Q: What is the target, and where does the binder sit on it?

A: It is a carrier domain-containing protein from Nocardia, possibly just one domain of it. The site is mostly helical, with hydrophobic side chains lying among polar and acidic ones.

Q: The target sequence is: MVQERIWGIVGQVCGAGYTEPAANFYELGGDSLLAGELMSALRKEFGVEVPMNLLFEAPDMGTFVNDAVLLVDSPRA

The starting design, a 92-residue minibinder, is: SPLTFEEIEELLKEADTEEEAEKIVDKAEKQIGEQEAKNPIEKQEKIAKDLDKLMNLVAQAMKAKLERGKDKKEVIKMGDKLIAKLMKKLNQ

Co-folded model of the target and the binder:
Amino acid sequence: MVQERIWGIVGQVCGAGYTEPAANFYELGGDSLLAGELMSALRKEFGVEVPMNLLFEAPDMGTFVNDAVLLVDSPRA
Amino acid sequence: SPLTFEEIEELLKEADTEEEAEKIVDKAEKQIGEQEAKNPIEKQEKIAKDLDKLMNLVAQAMKAKLERGKDKKEVIKMGDKLIAKLMKKLNQ
């Protein structure tokens, strides 16, 4: 399932604490370097661009992952 | 003369100060805002897409600085400042 794969990548790149759906990326200590690494990993895995603003504007990791799943399942082209 | 995204990334990798990096980002933002499009809706979509690409290039350049031995706290500070600037522009 795409959702499980995305959560796996979040855990692999960012660490297990980031796989808590209610956790906020910045409150966990996330920064621009980590965000860039996560986006690079998602692009490599799925071949789609996931905008960084989805991560930065998401209130929590669960919201980000849900939005990312929608992009992966329904890429614009 | 307009910069390519590849040139922007290389300039960001080489910038020694936040001020130098900000000037590079300011030029890139101006170029993105001045690009041609069929209509205002497509122009805004292109701008948003290119600003996001610029944010990814900032992150890549900061990673390259860290790999070359630059101070991690300074690299994160520079990257976060540049990303915050671009997020503000994207949300206008």

How do they meet?

A: Through the binder's third and fourth helices. All structures and binding effects here come from calculation rather than experiment. Each round modifies the reference, the best design so far, and is compared with it.

Q: What does M62R do?

A: Predicted affinity falls sharply. Binder M62, on helix 3, only grazes the target's L33, and with arginine the model finds no reliable placement for the binder. A charge may be unwelcome beside that leucine.

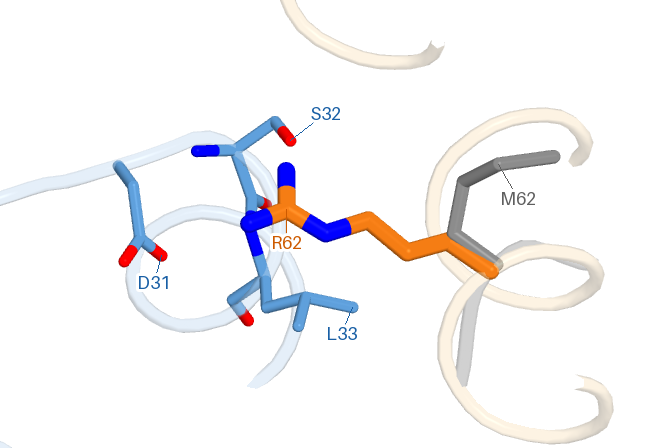
M62R overlaid on the reference pose near target D31, S32 and L33, with the old side chain gray, the new one orange and target residues blue. Each close-up shows one of several predicted models, with close polar atoms joined by dashes; the text follows the consensus of the predictions, so the two can differ.

Q: And N56H/A59M/M87Q?

A: The calculation strongly disfavors it. In the reference, binder N56 hydrogen-bonds to target R43, A59 lies near target G36, and M87 rests against target N53, F56 and E57. The variant has no dependable pose, and the three substitutions cannot be judged separately.

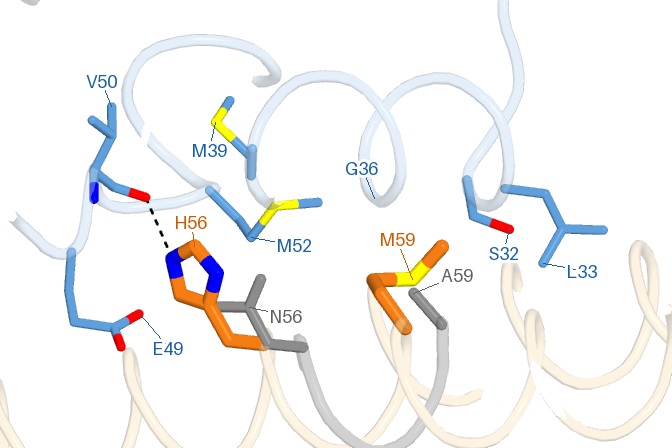
A59M and N56H, with target residues including S32, G36, M39 and M52.

Q: How does D80S fare?

A: It scores far below the reference. Binder D80, on helix 4, hydrogen-bonds to both the backbone and side chain of target S32. Serine, shorter and uncharged, probably cannot reproduce that arrangement, though the variant's placement is uncertain.

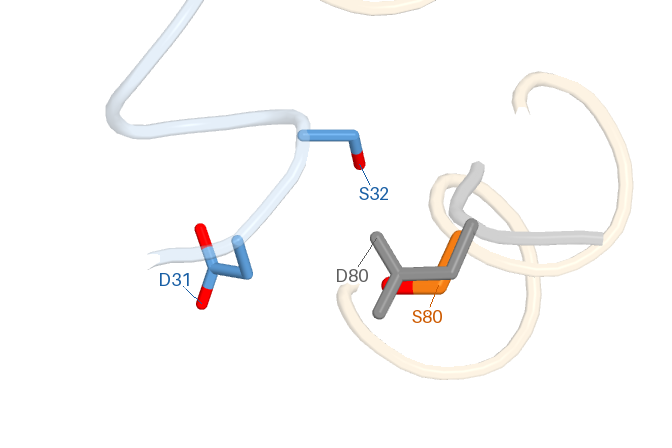
D80S beside target D31 and S32.

Q: What about V75F?

A: This design is much less likely to bind, by the model. Binder V75 on helix 4 leans on target L33. A phenyl ring may be too bulky there, but no trustworthy complex emerges to confirm it.

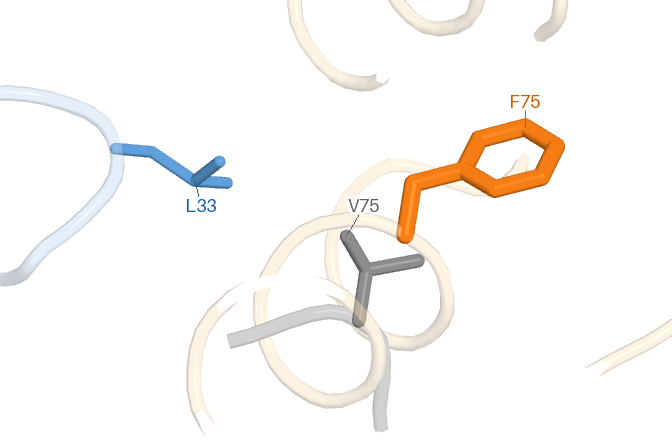
V75F next to target L33.

Q: What comes of N56D/M62F/G79Y?

A: A large drop in predicted affinity, with no settled pose. The binder's partner for target R43 becomes acidic, while rings replace M62 and G79, which brush target L33 and S32 respectively. Crowding is plausible, especially where glycine stood, but no single cause is isolated.

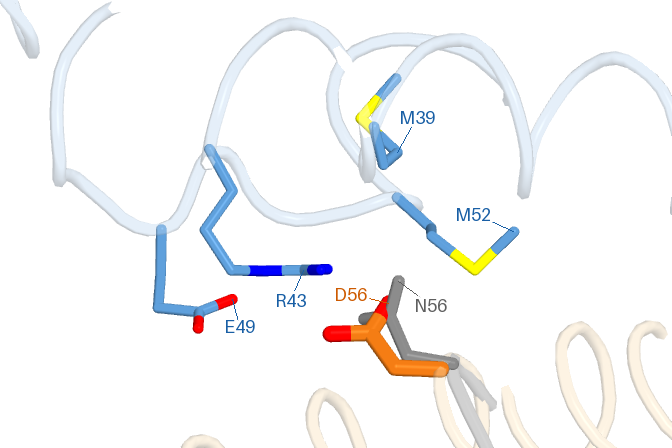
N56D overlaid on the reference pose, with target M39, R43, E49 and M52.

Q: And D52V/M55T/D80L?

A: It is predicted to diminish binding greatly, and the docking becomes uncertain. Binder D52 hydrogen-bonds to the backbone of target M52, binder M55 packs against that methionine, and binder D80 holds target S32. Valine and leucine side chains cannot form hydrogen bonds, and threonine has less reach, so any of them might contribute.

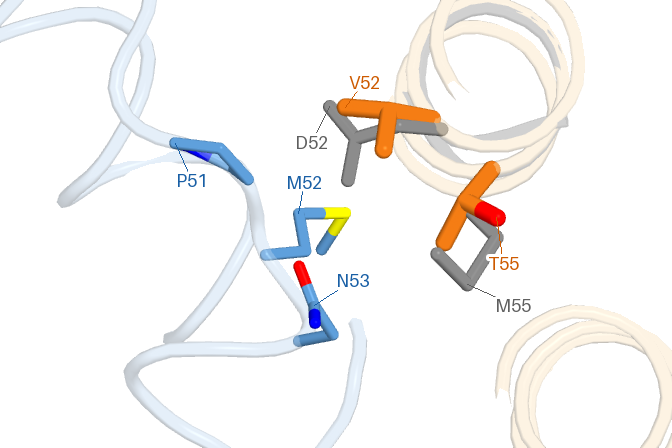
D52V and M55T overlaid on the reference pose, with target P51, M52 and N53.

Q: What happens with D52N?

A: Predicted affinity rises, and this becomes the reference. On helix 3, asparagine keeps the aspartate's contact with target P51 and its bond to the M52 backbone. It also packs against target N53 and hydrogen-bonds to that residue's backbone and side chain. An amide both donates and accepts hydrogen bonds, which likely suits this polar spot.

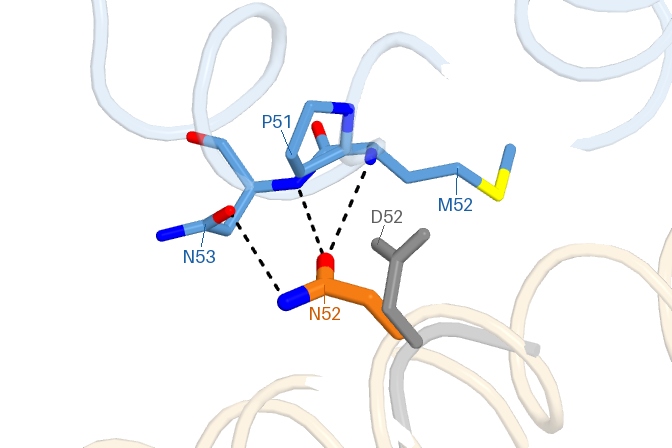
D52N with target P51, M52 and N53.

Q: How does D80H compare?

A: It scores far below the new reference. The aspartate's hydrogen bonds with target S32 give way to a complex the model cannot define. Histidine is polar, but its ring presumably has the wrong shape or charge to replace a carboxylate.

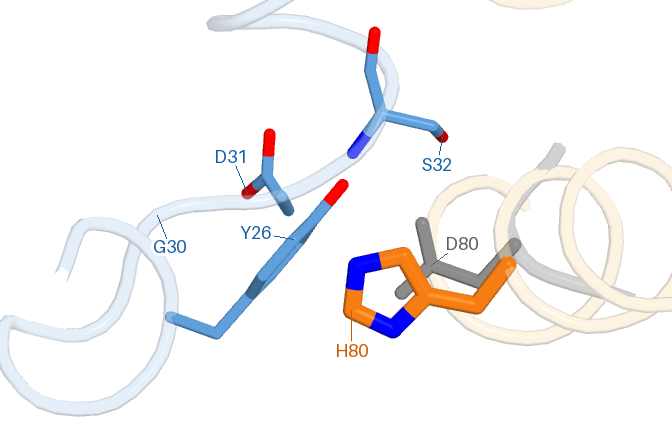
D80H among target Y26, G30, D31 and S32.

Q: What of K63N/A64V/L90I?

A: The set is heavily disfavored by the calculation and yields no convincing pose. Beforehand, binder K63 skims target L33 and E37, A64 has no lasting target contact, and L90 sits against target N53. Valine, isoleucine and asparagine can be poorer helix formers than what they replace, but the contacts alone do not explain so large a loss.

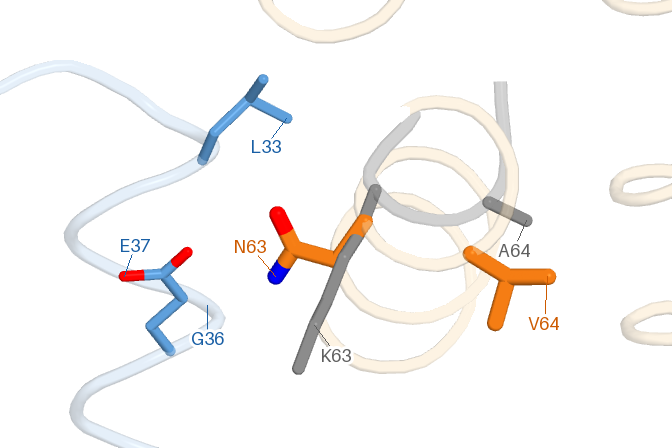
K63N and A64V near target L33, G36 and E37.

Q: And I83Y?

A: Binding becomes far less likely, by the model. Binder I83 on helix 4 nestles against target S32 and F56. Tyrosine leaves the binder without a clear position, perhaps because its hydroxyl is hard to accommodate there.

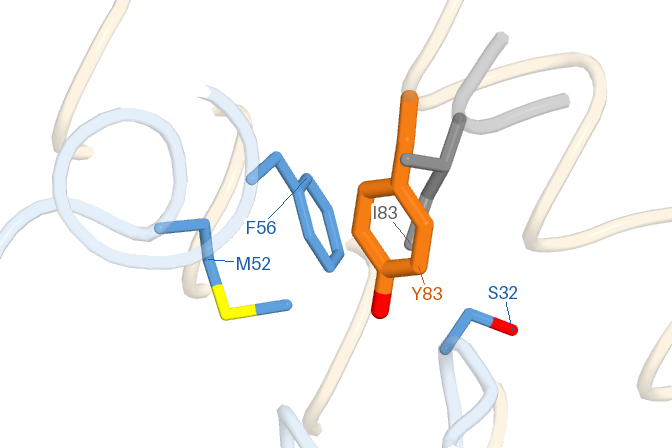
I83Y with target S32, M52 and F56.

Q: What does I76K do?

A: Predicted affinity is about level, so the reference stays. Binder I76 on helix 4 touches target D31 and L33. Lysine gives up L33 and forms a salt bridge with D31, while binder L66 picks up L33. Binder D80 also comes close to the like-charged target D31, so gains and costs may cancel.

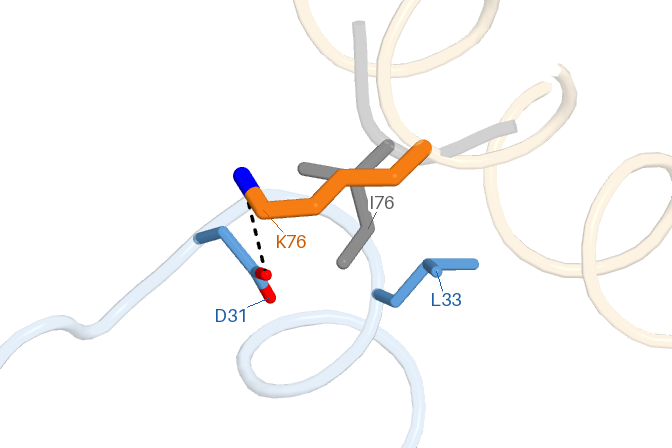
I76K beside target D31 and L33.

Q: How about N56T?

A: It is favored by the calculation and joins D52N in the reference. By now binder N56 only brushes target G36, M39 and M52, and threonine is similarly loose against target R43 and M52. Binder V75 also stops packing against target L33. These contacts do not account for the gain.

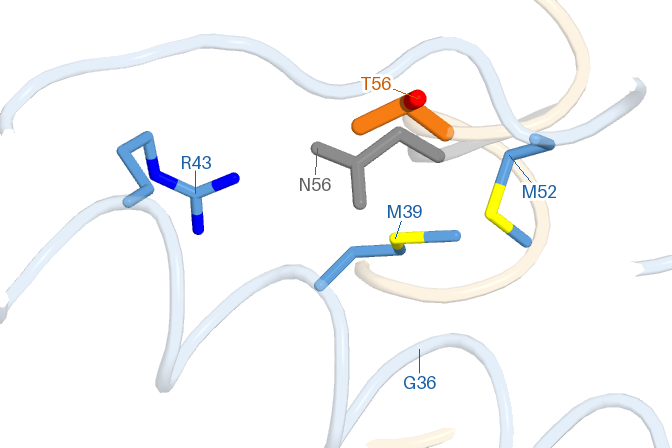
N56T with target G36, M39, R43 and M52.

Q: And I76T?

A: It scores about even with the reference and is not kept. Threonine retains the contact with target D31 but loses target L33, which binder V75 touches again. As with lysine, a neighbor may be compensating.

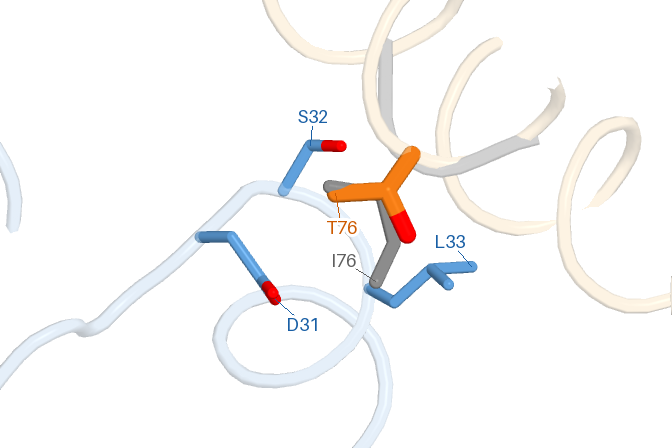
I76T near target D31, S32 and L33.

Q: What follows from M55F?

A: Predicted affinity falls steeply. Binder M55 on helix 3 lies against target M52, whereas the variant cannot be placed with confidence. A flexible methionine may fit where a rigid ring does not.

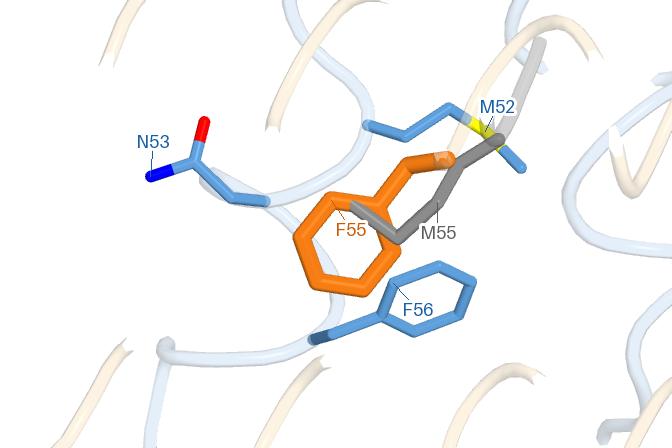
M55F with target M52, N53 and F56.

Q: How does the round with A59Y/I83F/M87I go?

A: It is predicted to boost binding, and all three substitutions enter the reference. Binder A59 hardly reached the target, but tyrosine stretches over target L33, G36, E37 and S40 and hydrogen-bonds to E37. Binder F83 keeps target S32 and F56 and adds M52. Binder I87 retains target F56 while giving up N53 and E57, and binder M62 now packs against target S32 and L33.

Broader aromatic packing may explain the gain, though no substitution can take sole credit. The contrast with I83Y suggests that the hydroxyl was the trouble there, but the surrounding residues differ too.

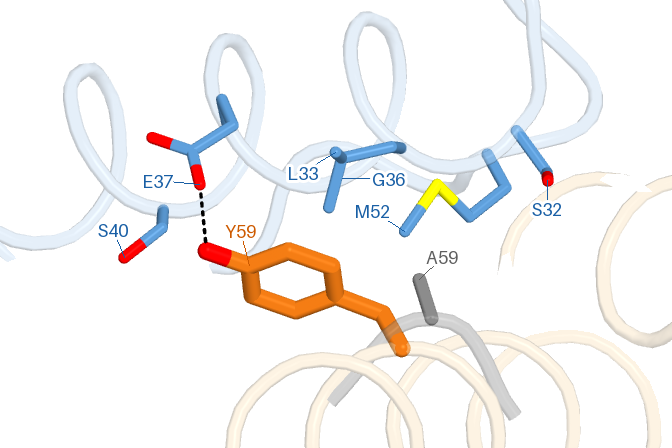
A59Y with target residues including L33, G36, E37 and S40.

Q: And T56Q/Y59A/F83I?

A: This variant is less likely to bind, by the model. Alanine loses the tyrosine's packing and its bond to target E37, isoleucine loses target M52, and glutamine makes only glancing contacts. Binder M55 and M62 also lose packing. Target E37 gains a salt bridge from binder K63 and a contact from binder I87, apparently too little in return. That fits a role for the two rings without separating them from T56Q.

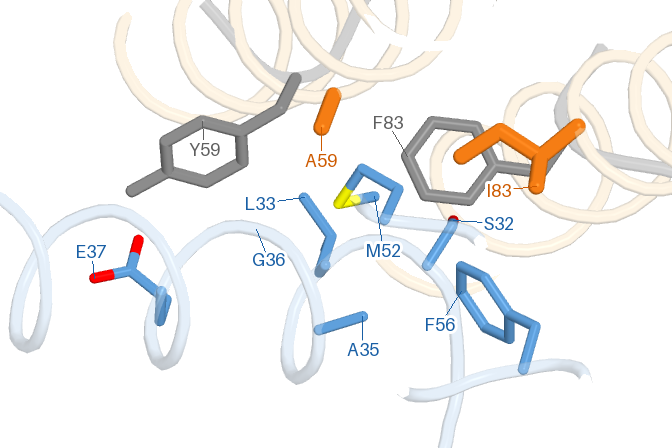
Y59A and F83I, with target residues including S32, E37, M52 and F56.

Q: What about Y59N/K72V/D80T?

A: It scores far below the reference, with no credible pose. The binder gives up both the broad Y59 surface and the D80 carboxylate that binds target S32. Those seem likelier causes than losing binder K72, which scarcely meets target L33, but the round cannot tell them apart.

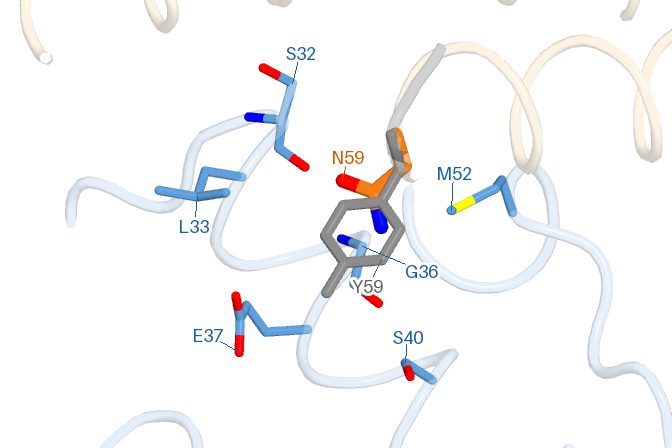
Y59N overlaid on the reference pose, with target residues including L33, G36, E37 and S40.

Q: And D80V?

A: The calculation disfavors it by a wide margin and leaves the complex unresolved. Valine's side chain cannot make the aspartate's hydrogen bonds to target S32, which probably explains the loss.

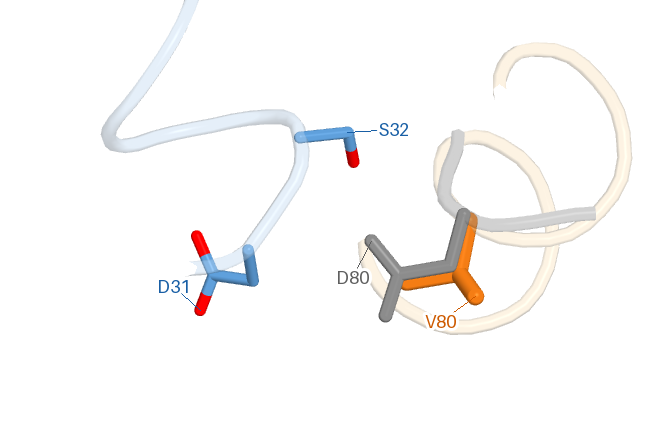
D80V overlaid on the reference pose beside target D31 and S32.

Q: Which design comes out best overall?

A: The one carrying D52N/N56T/A59Y/I83F/M87I, with a confidently modelled interface and predicted affinity far above the start. Its sequence is: SPLTFEEIEELLKEADTEEEAEKIVDKAEKQIGEQEAKNPIEKQEKIAKDLNKLMTLVYQAMKAKLERGKDKKEVIKMGDKLFAKLIKKLNQ

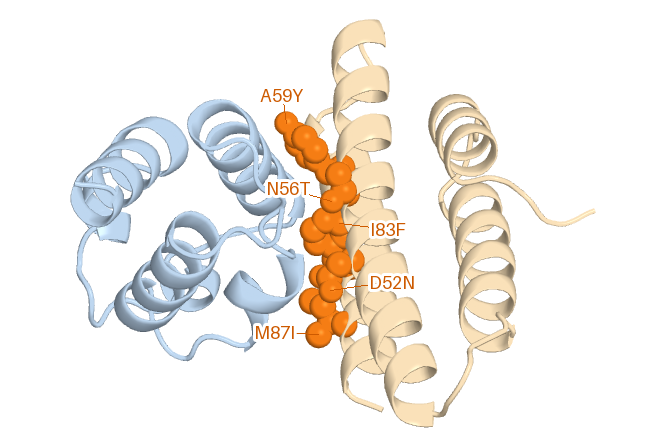
The whole final complex, with the target pale blue, the binder pale orange and side chains that differ from the start as orange spheres.

Q: So what does this target want from a binder?

A: The predictions favor two polar anchors with hydrophobic packing between them. One anchor is binder D80, bonded to target S32; serine, histidine and valine each fare far worse there. The other is an amide at binder 52, bonded to target M52 and N53. Between them, the calculation favors Y59, F83 and I87 as a set, with tyrosine across the target helix bearing E37 and the other two against target F56.

Around these, the favored design keeps flexible M55 against target M52 and F56, covers target L33 with M62, L66 and I76, and sets L90 against target N53. Threonine is preferred to asparagine at binder 56 for unclear reasons, and binder 76 tolerates lysine or threonine. The predictions argue against replacing D80, and against phenylalanine at binder 55 or 75, arginine at 62 and tyrosine at 83.